Scientist: The most distinctive residue in this site is a leucine near the tip of the target's last helix, ringed by binder side chains. The target is a dinitrogenase iron-molybdenum cofactor biosynthesis domain-containing protein from the TACK group.

Its sequence is: MPIRVAVATDDGKSLYDKLFHSAKFFAIYDILGKSPTKVEMRVNTRRESKSAASVLEILRDCEVLIAKRFDSKLKELVEARGIITVETTKDDVESAVLEVAENISRLSE

The starting binder is a nanobody: QLQLVESGGGLVQAGGSMRLSCAASRNIINFVVGWHRQAPGKQRELVAKILVEYTLYADSVKGRFTISRDNTKNTVYLQMNSLKVEDTAVYYCAAVDLSSGDDYWGQGTQVTVSS

Structure prediction before any mutation:
Amino acid sequence: MPIRVAVATDDGKSLYDKLFHSAKFFAIYDILGKSPTKVEMRVNTRRESKSAASVLEILRDCEVLIAKRFDSKLKELVEARGIITVETTKDDVESAVLEVAENISRLSE
Amino acid sequence: QLQLVESGGGLVQAGGSMRLSCAASRNIINFVVGWHRQAPGKQRELVAKILVEYTLYADSVKGRFTISRDNTKNTVYLQMNSLKVEDTAVYYCAAVDLSSGDDYWGQGTQVTVSS
Repeated sequence: MPIRVAVATDDGKSLYDKLFHSAKFFAIYDILGKSPTKVEMRVNTRRESKSAASVLEILRDCEVLIAKRFDSKLKELVEARGIITVETTKDDVESAVLEVAENISRLSE
Repeated sequence: QLQLVESGGGLVQAGGSMRLSCAASRNIINFVVGWHRQAPGKQRELVAKILVEYTLYADSVKGRFTISRDNTKNTVYLQMNSLKVEDTAVYYCAAVDLSSGDDYWGQGTQVTVSS
């Protein structure tokens, strides 16, 4: 079963440099083994919401959220629901997803 | 920065059951956590791993072993049923941080299965 991942971005190529929930888009990837596949770009229709957690309405199928930074209350909420947050130091969306895919595959080799 | 402590090992007769626990010093939801084992003279091998709801097992333990986690206790378990002499090994808990790729290992716990 692939793991669905959402990456905060304004252009689909670069990591958004502020809080996850305020990005213009989420780049959606499916990870199976070590191989990520881009699924789609989702418009963040909740960007202007007063509630950071409202982004979860457009990310219900996602199990891993990737950004450079997360709001601490959002992070607590999603982790309580079993959703993983990854704070990446990568600047490139594909590099960040690949790093997560490689780390998920660890321990199997 | 993460400490893992295994417990629950010991001596058990073939056909018996045993549960191992891996207690983490902090929240491990963002980690891949697994059990490895090393029998004398053999290479360390993966037994089971867990990430959120996803589990993977070595073929030699499928149907006999179950990995599970309790995030409120920061603990991962390995339930071992229908134990065989071949399961005799030191069992290690290991975790990999999904962000950094850093890995952490416990000291191991001995499981001895007697015929």

Colleague: That leucine is target Leu107, with each chain numbered sequentially rather than by an antibody scheme. All structures and binding effects here are computed, and only experiments could confirm them. Each step alters the best binder so far, the template.

Scientist: Binder Asn30 in CDR1 hydrogen-bonds to target Glu79 and Thr85, while Val96 in CDR3 rests on target Arg106 and Leu107. Is the variant with p.Asn30Tyr and p.Val96Leu stronger or weaker than the template?

Colleague: Much weaker, by prediction. No reliable binding mode emerges, perhaps because the larger side chains don't fit.

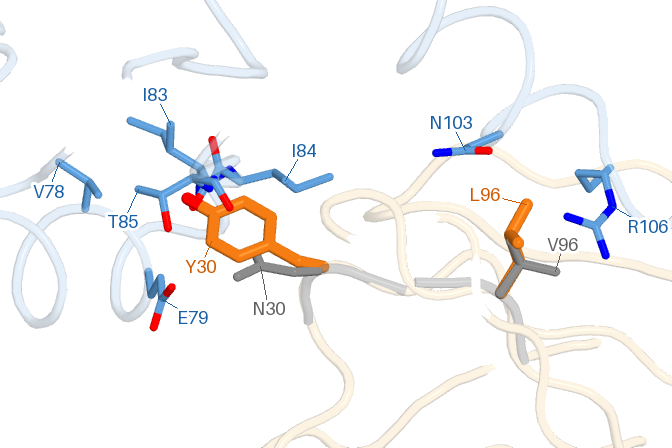
Substitutions p.Asn30Tyr and p.Val96Leu are overlaid on the template's pose near target Glu79 and Arg106, with old side chains gray, new ones orange and target residues blue. These views use one predicted model apiece and draw its polar contacts as dashes; the description keeps to bonds found in a majority of the models.

Scientist: Binder Asp97 grazes target Asn103, and Leu98 lies against target Ile84 and Ile104. Does p.Asp97Asn with p.Leu98Tyr improve binding?

Colleague: No, predicted binding is far worse. The binder's placement becomes uncertain, and tyrosine may be too bulky for that hydrophobic patch.

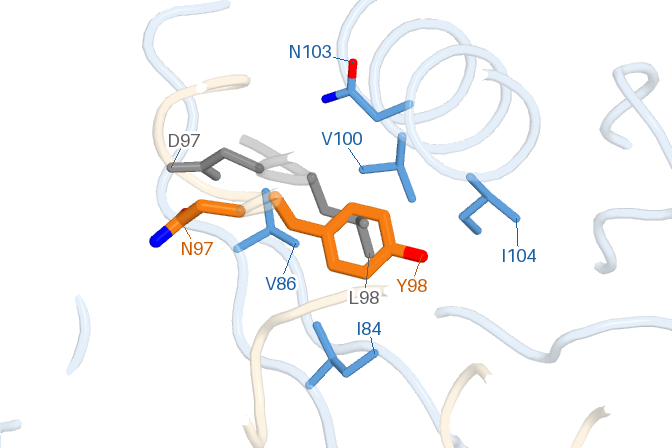
Substitutions p.Leu98Tyr and p.Asp97Asn appear with target Ile84, Asn103 and Ile104.

Scientist: Binder Val32 touches target Ile104, and Ser99 hydrogen-bonds to the target's Glu87 backbone. How would p.Val32Ile with p.Ser99Ala change the interaction?

Colleague: It would be expected to weaken greatly. Isoleucine also reaches target Leu107, but alanine has no hydroxyl for that hydrogen bond, a plausible cost.

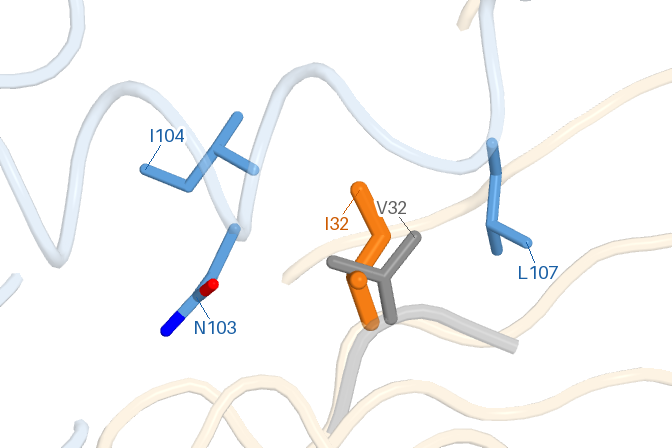
Substitution p.Val32Ile appears with target Ile104 and Leu107.

Scientist: Binder Asn27 skims target Glu79, and Leu98 sits on the hydrophobic patch. Does p.Asn27Ile with p.Leu98Glu weaken or strengthen the grip?

Colleague: It sharply weakens the modelled grip, leaving no dependable pose. Burying a charge among nonpolar residues is probably unfavorable.

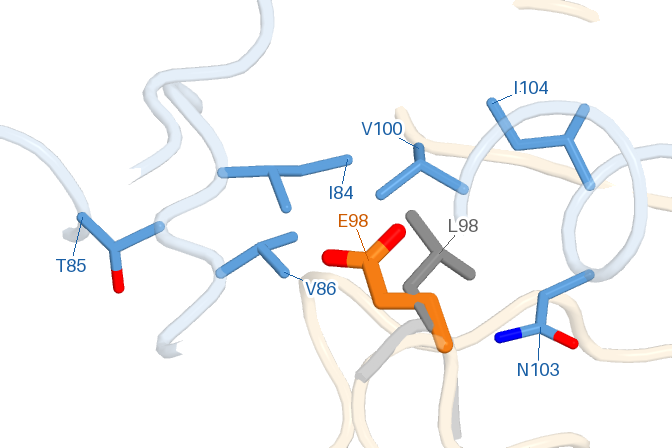
Substitution p.Leu98Glu is overlaid on the template's pose near target Ile84, Val86 and Ile104.

Scientist: Return to binder Asp97, beside target Asn103, and Leu98 on its patch. Does p.Asp97Pro with p.Leu98Val weaken binding?

Colleague: Yes, severely, in the prediction. Valine adds target Val86 and Val100, but binder Tyr54 loses its hydrogen bond to target Glu63. Proline may bend the loop and shift the fit.

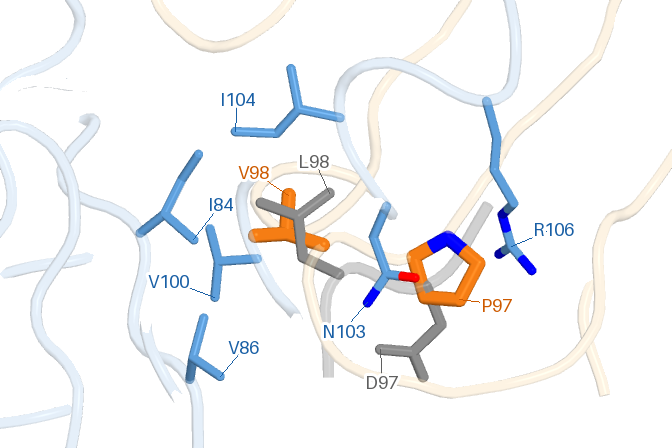
Substitutions p.Leu98Val and p.Asp97Pro appear with target Val86, Val100 and Asn103.

Scientist: Binder Val52 in CDR2 touches target Ile84, and binder Asp103 forms a salt bridge with target Arg106. Is the variant with p.Val52Gly and p.Asp103Glu stronger or weaker?

Colleague: Stronger, as computed, so it becomes the template. Glutamate keeps the bridge, glycine only brushes the target, and binder Leu98 leaves target Ile84. The binder may settle more comfortably, though neither substitution can be credited alone.

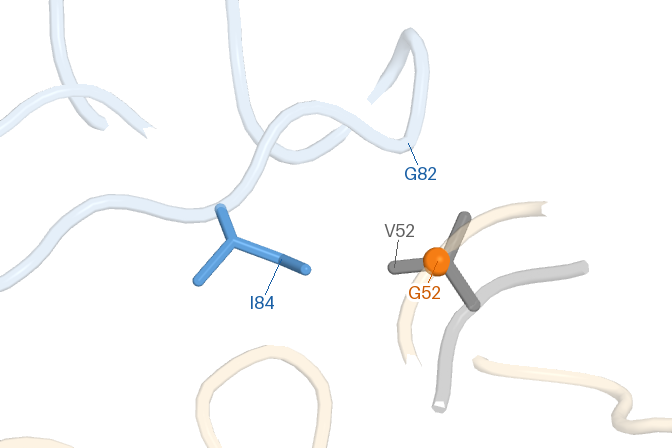
Substitution p.Val52Gly appears with target Gly82 and Ile84.

Scientist: Binder Tyr54 now rests on target Ile3, and Leu98 on target Val86, Val100 and Ile104. Does p.Tyr54Trp with p.Leu98Tyr improve binding?

Colleague: No, it is predicted to be much worse. Again a variant with tyrosine at 98 has no trustworthy pose, which suggests crowding.

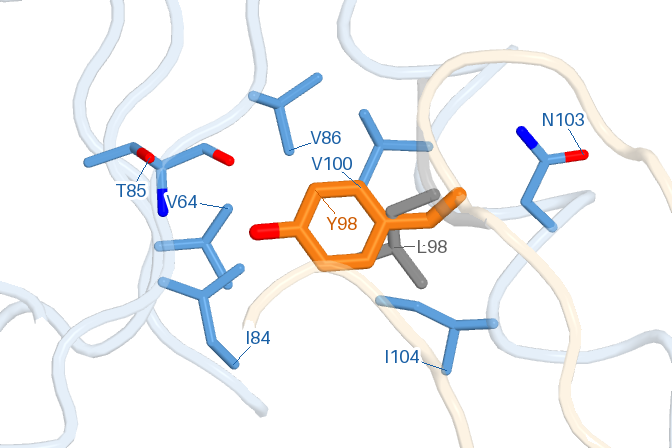
Substitution p.Leu98Tyr is overlaid on the template's pose near target Val86, Val100 and Ile104.

Scientist: Binder Ile29 lies against target Glu79 and Gly82, while Ser99 holds the target's Glu87 backbone. How would p.Ile29Arg with p.Ser99Asn change things?

Colleague: It would weaken predicted binding. Asparagine keeps the bond and touches target Val86, but arginine loses target Gly82, so it may fit less snugly.

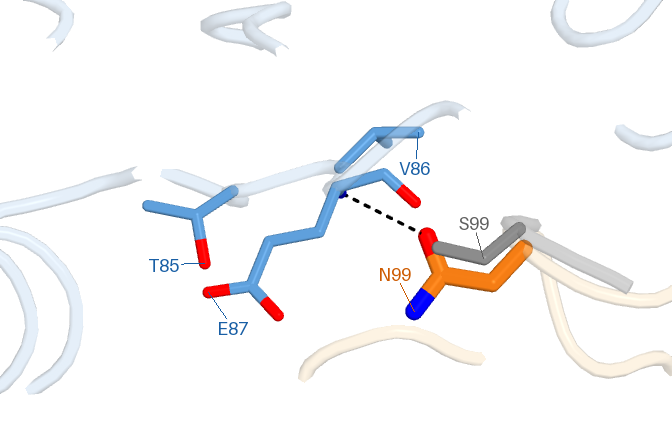
Substitution p.Ser99Asn appears with target Val86 and Glu87.

Scientist: Binder Asn30 bonds to target Glu79 and Thr85, and Ala94 touches target Leu107. Does p.Asn30Asp with p.Ala94Trp loosen or tighten the grip?

Colleague: It loosens the computed grip drastically, and no clear placement remains. Aspartate could repel target Glu79, and tryptophan could crowd target Leu107.

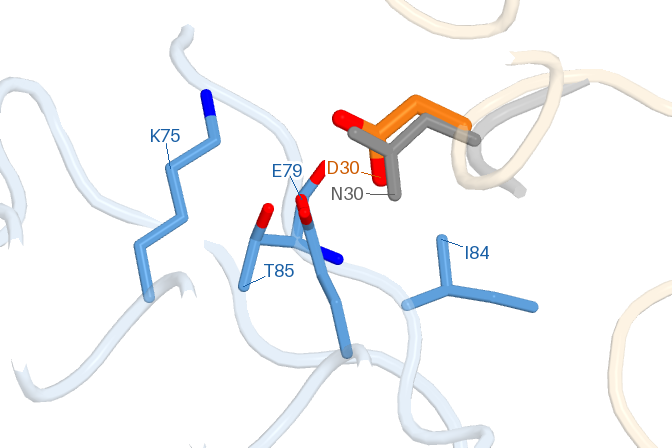
Substitution p.Asn30Asp is overlaid on the template's pose near target Glu79 and Thr85.

Scientist: Binder Val32 now only grazes the target's last helix, while Leu98 covers the hydrophobic patch. Does p.Val32Ile with p.Leu98Val weaken binding?

Colleague: Yes, that is the prediction. Isoleucine meets target Ile104 and valine keeps leucine's partners, so the contacts don't explain the loss.

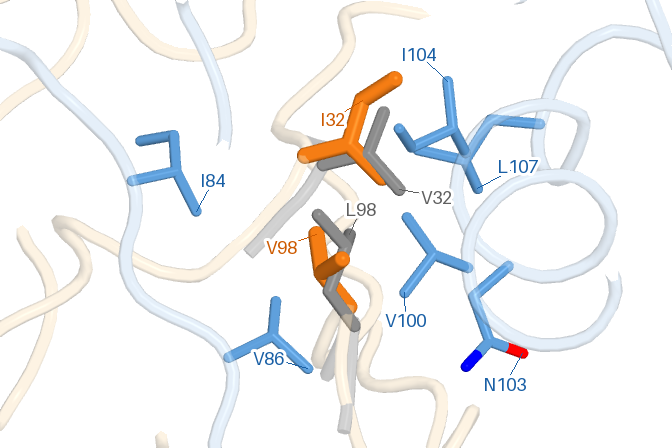
Substitutions p.Leu98Val and p.Val32Ile appear with target Val86, Val100 and Ile104.

Scientist: Binder Tyr54 touches target Ile3, and the backbone of binder Gly101 bonds to target Arg106. Is the variant with p.Tyr54His and p.Gly101Ala stronger or weaker?

Colleague: It is predicted to be stronger, and both carry forward. Alanine keeps the backbone bond, while histidine adds target Met1 and a hydrogen bond to target Glu63. The smaller ring probably suits this corner.

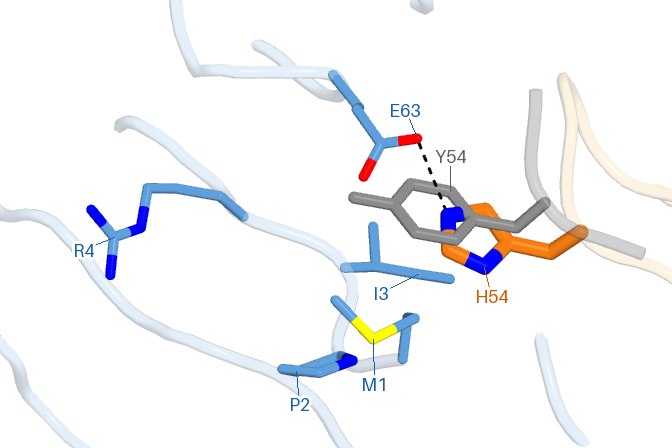
Substitution p.Tyr54His appears with target Met1, Ile3 and Glu63.

Scientist: Binder Ser99 and Ala101 hydrogen-bond to target Glu87 and Arg106, respectively. Does p.Ser99Arg with p.Ala101Tyr improve binding?

Colleague: No, modelled binding is far worse, with no convincing pose. This part of CDR3 may lack room for large side chains.

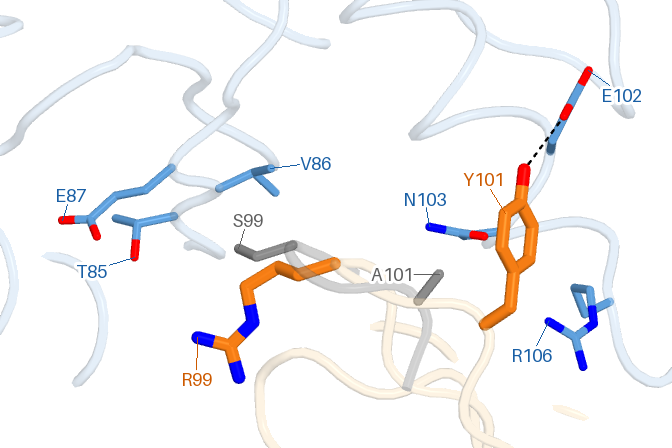
Substitutions p.Ser99Arg and p.Ala101Tyr appear with target Glu87 and Arg106.

Scientist: Binder Glu53 has no steady partner, and binder Glu103 pairs with target Arg106. How would p.Glu53Arg with p.Glu103Lys change the interaction?

Colleague: It isn't expected to change much, so the template stays. Arginine brushes target Glu63, and lysine trades the salt bridge for a bond to the target's Arg106 backbone. Gains and losses may cancel.

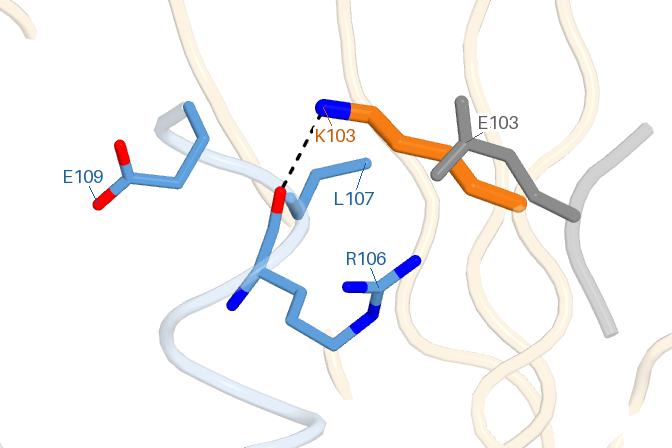
Substitution p.Glu103Lys appears with target Arg106, Leu107 and Glu109.

Scientist: Binder Asn30 bonds to target Glu79 and Thr85, and Gly52 skims target Ile84. Does p.Asn30Asp with p.Gly52Leu weaken or strengthen the grip?

Colleague: It weakens the predicted grip. Leucine reaches target Glu63 and Ile84, but aspartate loses the hydrogen bonds and puts negative charge beside target Glu79, a likely penalty.

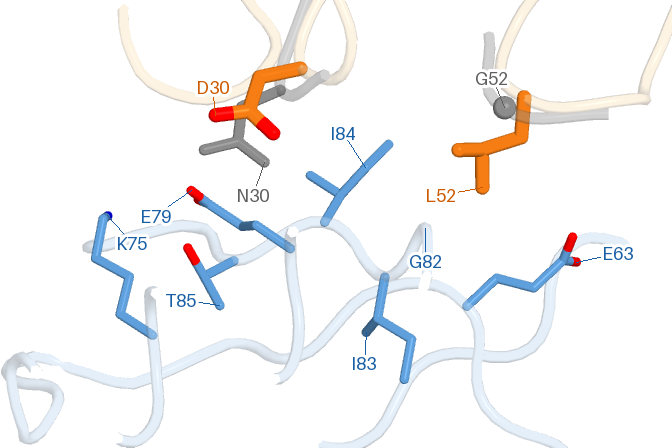
Substitutions p.Asn30Asp and p.Gly52Leu appear with target Glu63, Glu79 and Ile84.

Scientist: Binder Ala101 and Glu103 both hold target Arg106. Does p.Ala101Gly with p.Glu103Lys weaken binding?

Colleague: No, it strengthens computed binding and gives a new template. Glycine keeps its backbone bond, while lysine lies against target Leu107 and bonds to the backbone of target Arg106, Leu107 and Glu109. Its positive charge probably suits the carbonyls exposed at the helix end. The earlier pairing with lysine is neutral, so context seems to matter.

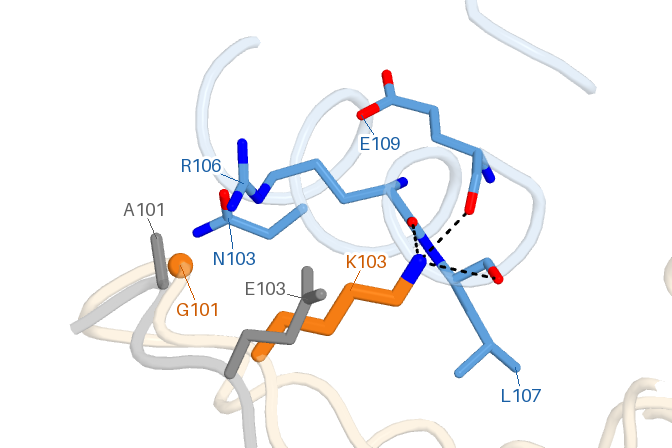
Substitutions p.Glu103Lys and p.Ala101Gly appear with target Arg106, Leu107 and Glu109.

Scientist: Binder Asn30 still bonds to target Glu79 and Thr85, and Ser100 grazes target Asn103. Is the variant with p.Asn30Met and p.Ser100Asn stronger or weaker?

Colleague: Weaker, by prediction. Binder Asn100 stays peripheral, and Ser99 loses its bond. Methionine touches target Ile84 and Thr85 without hydrogen bonding, suggesting that packing alone is insufficient there.

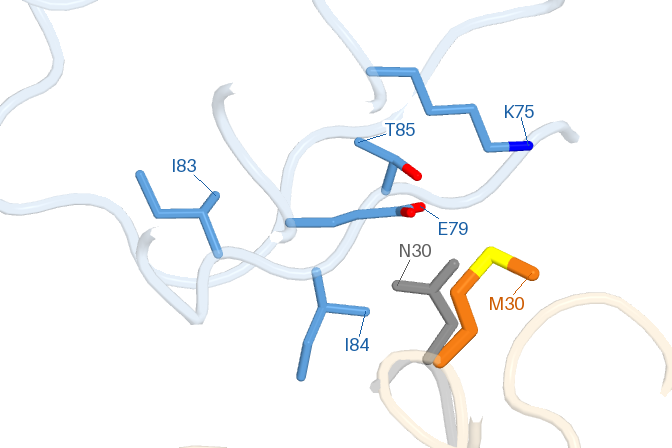
Substitution p.Asn30Met appears with target Glu79, Ile84 and Thr85.

Scientist: Binder Gly34 and Ala95 each lightly touch target Leu107. Does p.Gly34Ser with p.Ala95Gly improve binding?

Colleague: No, it makes predicted binding worse. Neither new residue keeps steady contact, and the binder's framework His36 loses its bond to the target's Leu107 backbone. That leucine's seat may be reshaped.

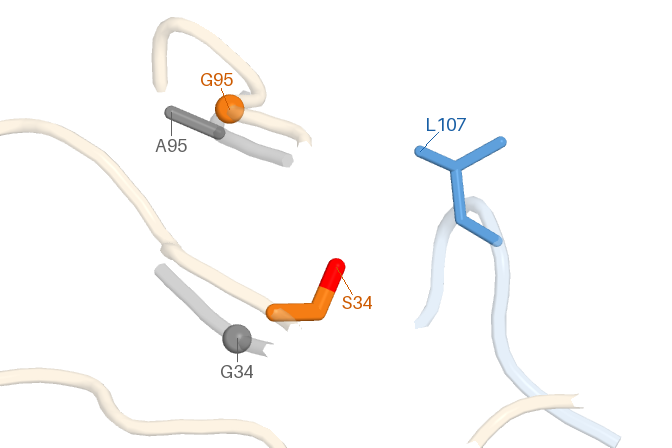
Substitutions p.Gly34Ser and p.Ala95Gly appear with target Leu107.

Scientist: Binder His54 engages target Met1, Ile3 and Glu63, and binder Lys103 holds the helix end. How would p.His54Tyr with p.Lys103Gln change the interaction?

Colleague: It would weaken it greatly, as modelled. Tyrosine keeps only target Ile3, and glutamine scarcely reaches target Arg106 and Leu107. Losing hydrogen bonds in both places is the likely cause.

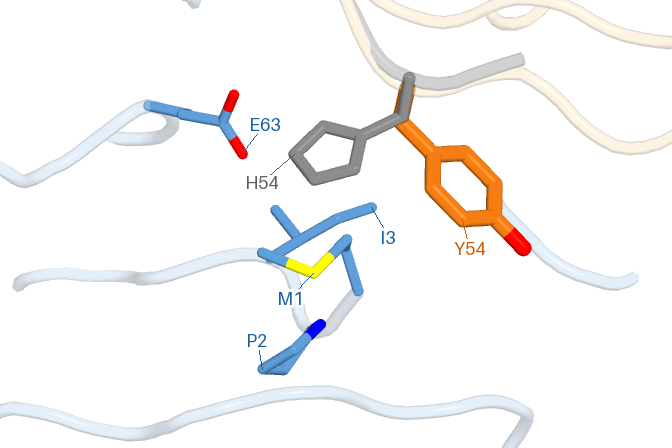
Substitution p.His54Tyr appears with target Met1, Ile3 and Glu63.

Scientist: Binder Gly34 borders target Leu107, and Gly101 bonds to target Arg106. Does p.Gly34Glu with p.Gly101Ala loosen or tighten the grip?

Colleague: The predicted grip is far looser. Glutamate only brushes target Arg106 and Ser108, and binder Ala101 and His36 lose their hydrogen bonds. Since an earlier template tolerates that alanine, glutamate seems the likelier problem.

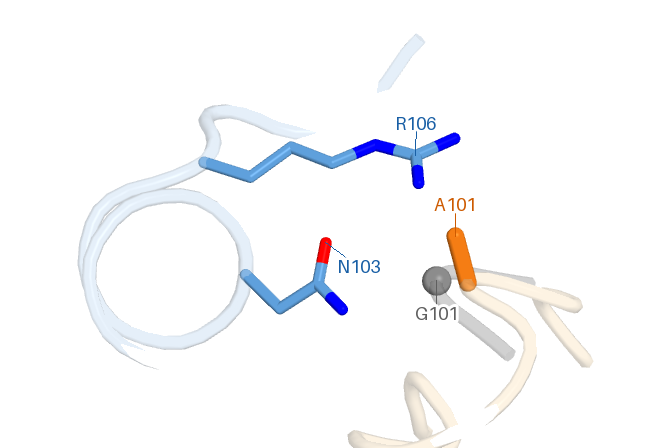
Substitution p.Gly101Ala appears with target Asn103 and Arg106.

Scientist: Which variant ranks highest overall?

Colleague: The one differing from the start by p.Val52Gly, p.Tyr54His and p.Asp103Lys. It is predicted to bind far better than the start, with a confidently modelled interface.

Its sequence is: QLQLVESGGGLVQAGGSMRLSCAASRNIINFVVGWHRQAPGKQRELVAKILGEHTLYADSVKGRFTISRDNTKNTVYLQMNSLKVEDTAVYYCAAVDLSSGDKYWGQGTQVTVSS

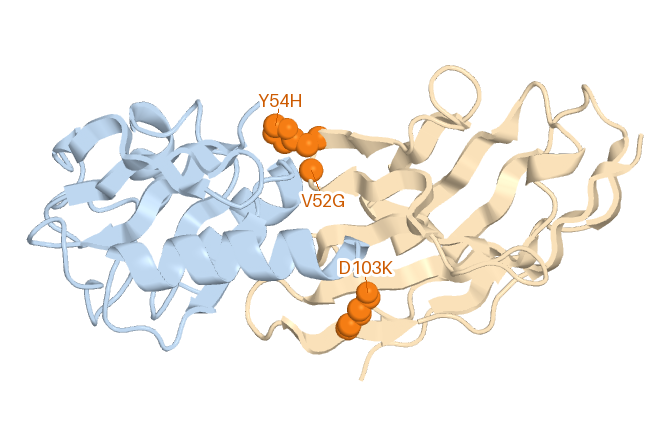
The whole final complex shows the target in pale blue, the binder in pale orange and the side chains that differ from the start as orange spheres.

Scientist: So what does this target want from a binder?

Colleague: The substitutions come in pairs, so individual preferences are inferred. The predictions favor a hydrophobic center, with binder Val32, Leu51, Val96 and Leu98 covering target Ile84, Val86, Ile104 and Leu107. Around it they favor hydrogen bonds: binder Asn30 to target Glu79 and Thr85, binder His54 to target Glu63, binder Ser99 to the target's Glu87 backbone, and binder His36 and Lys103 to the backbone at the helix end. Small residues appear to suit binder positions 34, 52, 94 and 101.

They disfavor acidic residues at binder positions 30, 34 and 98, tyrosine or valine in place of binder Leu98, and extra bulk crowding target Leu107.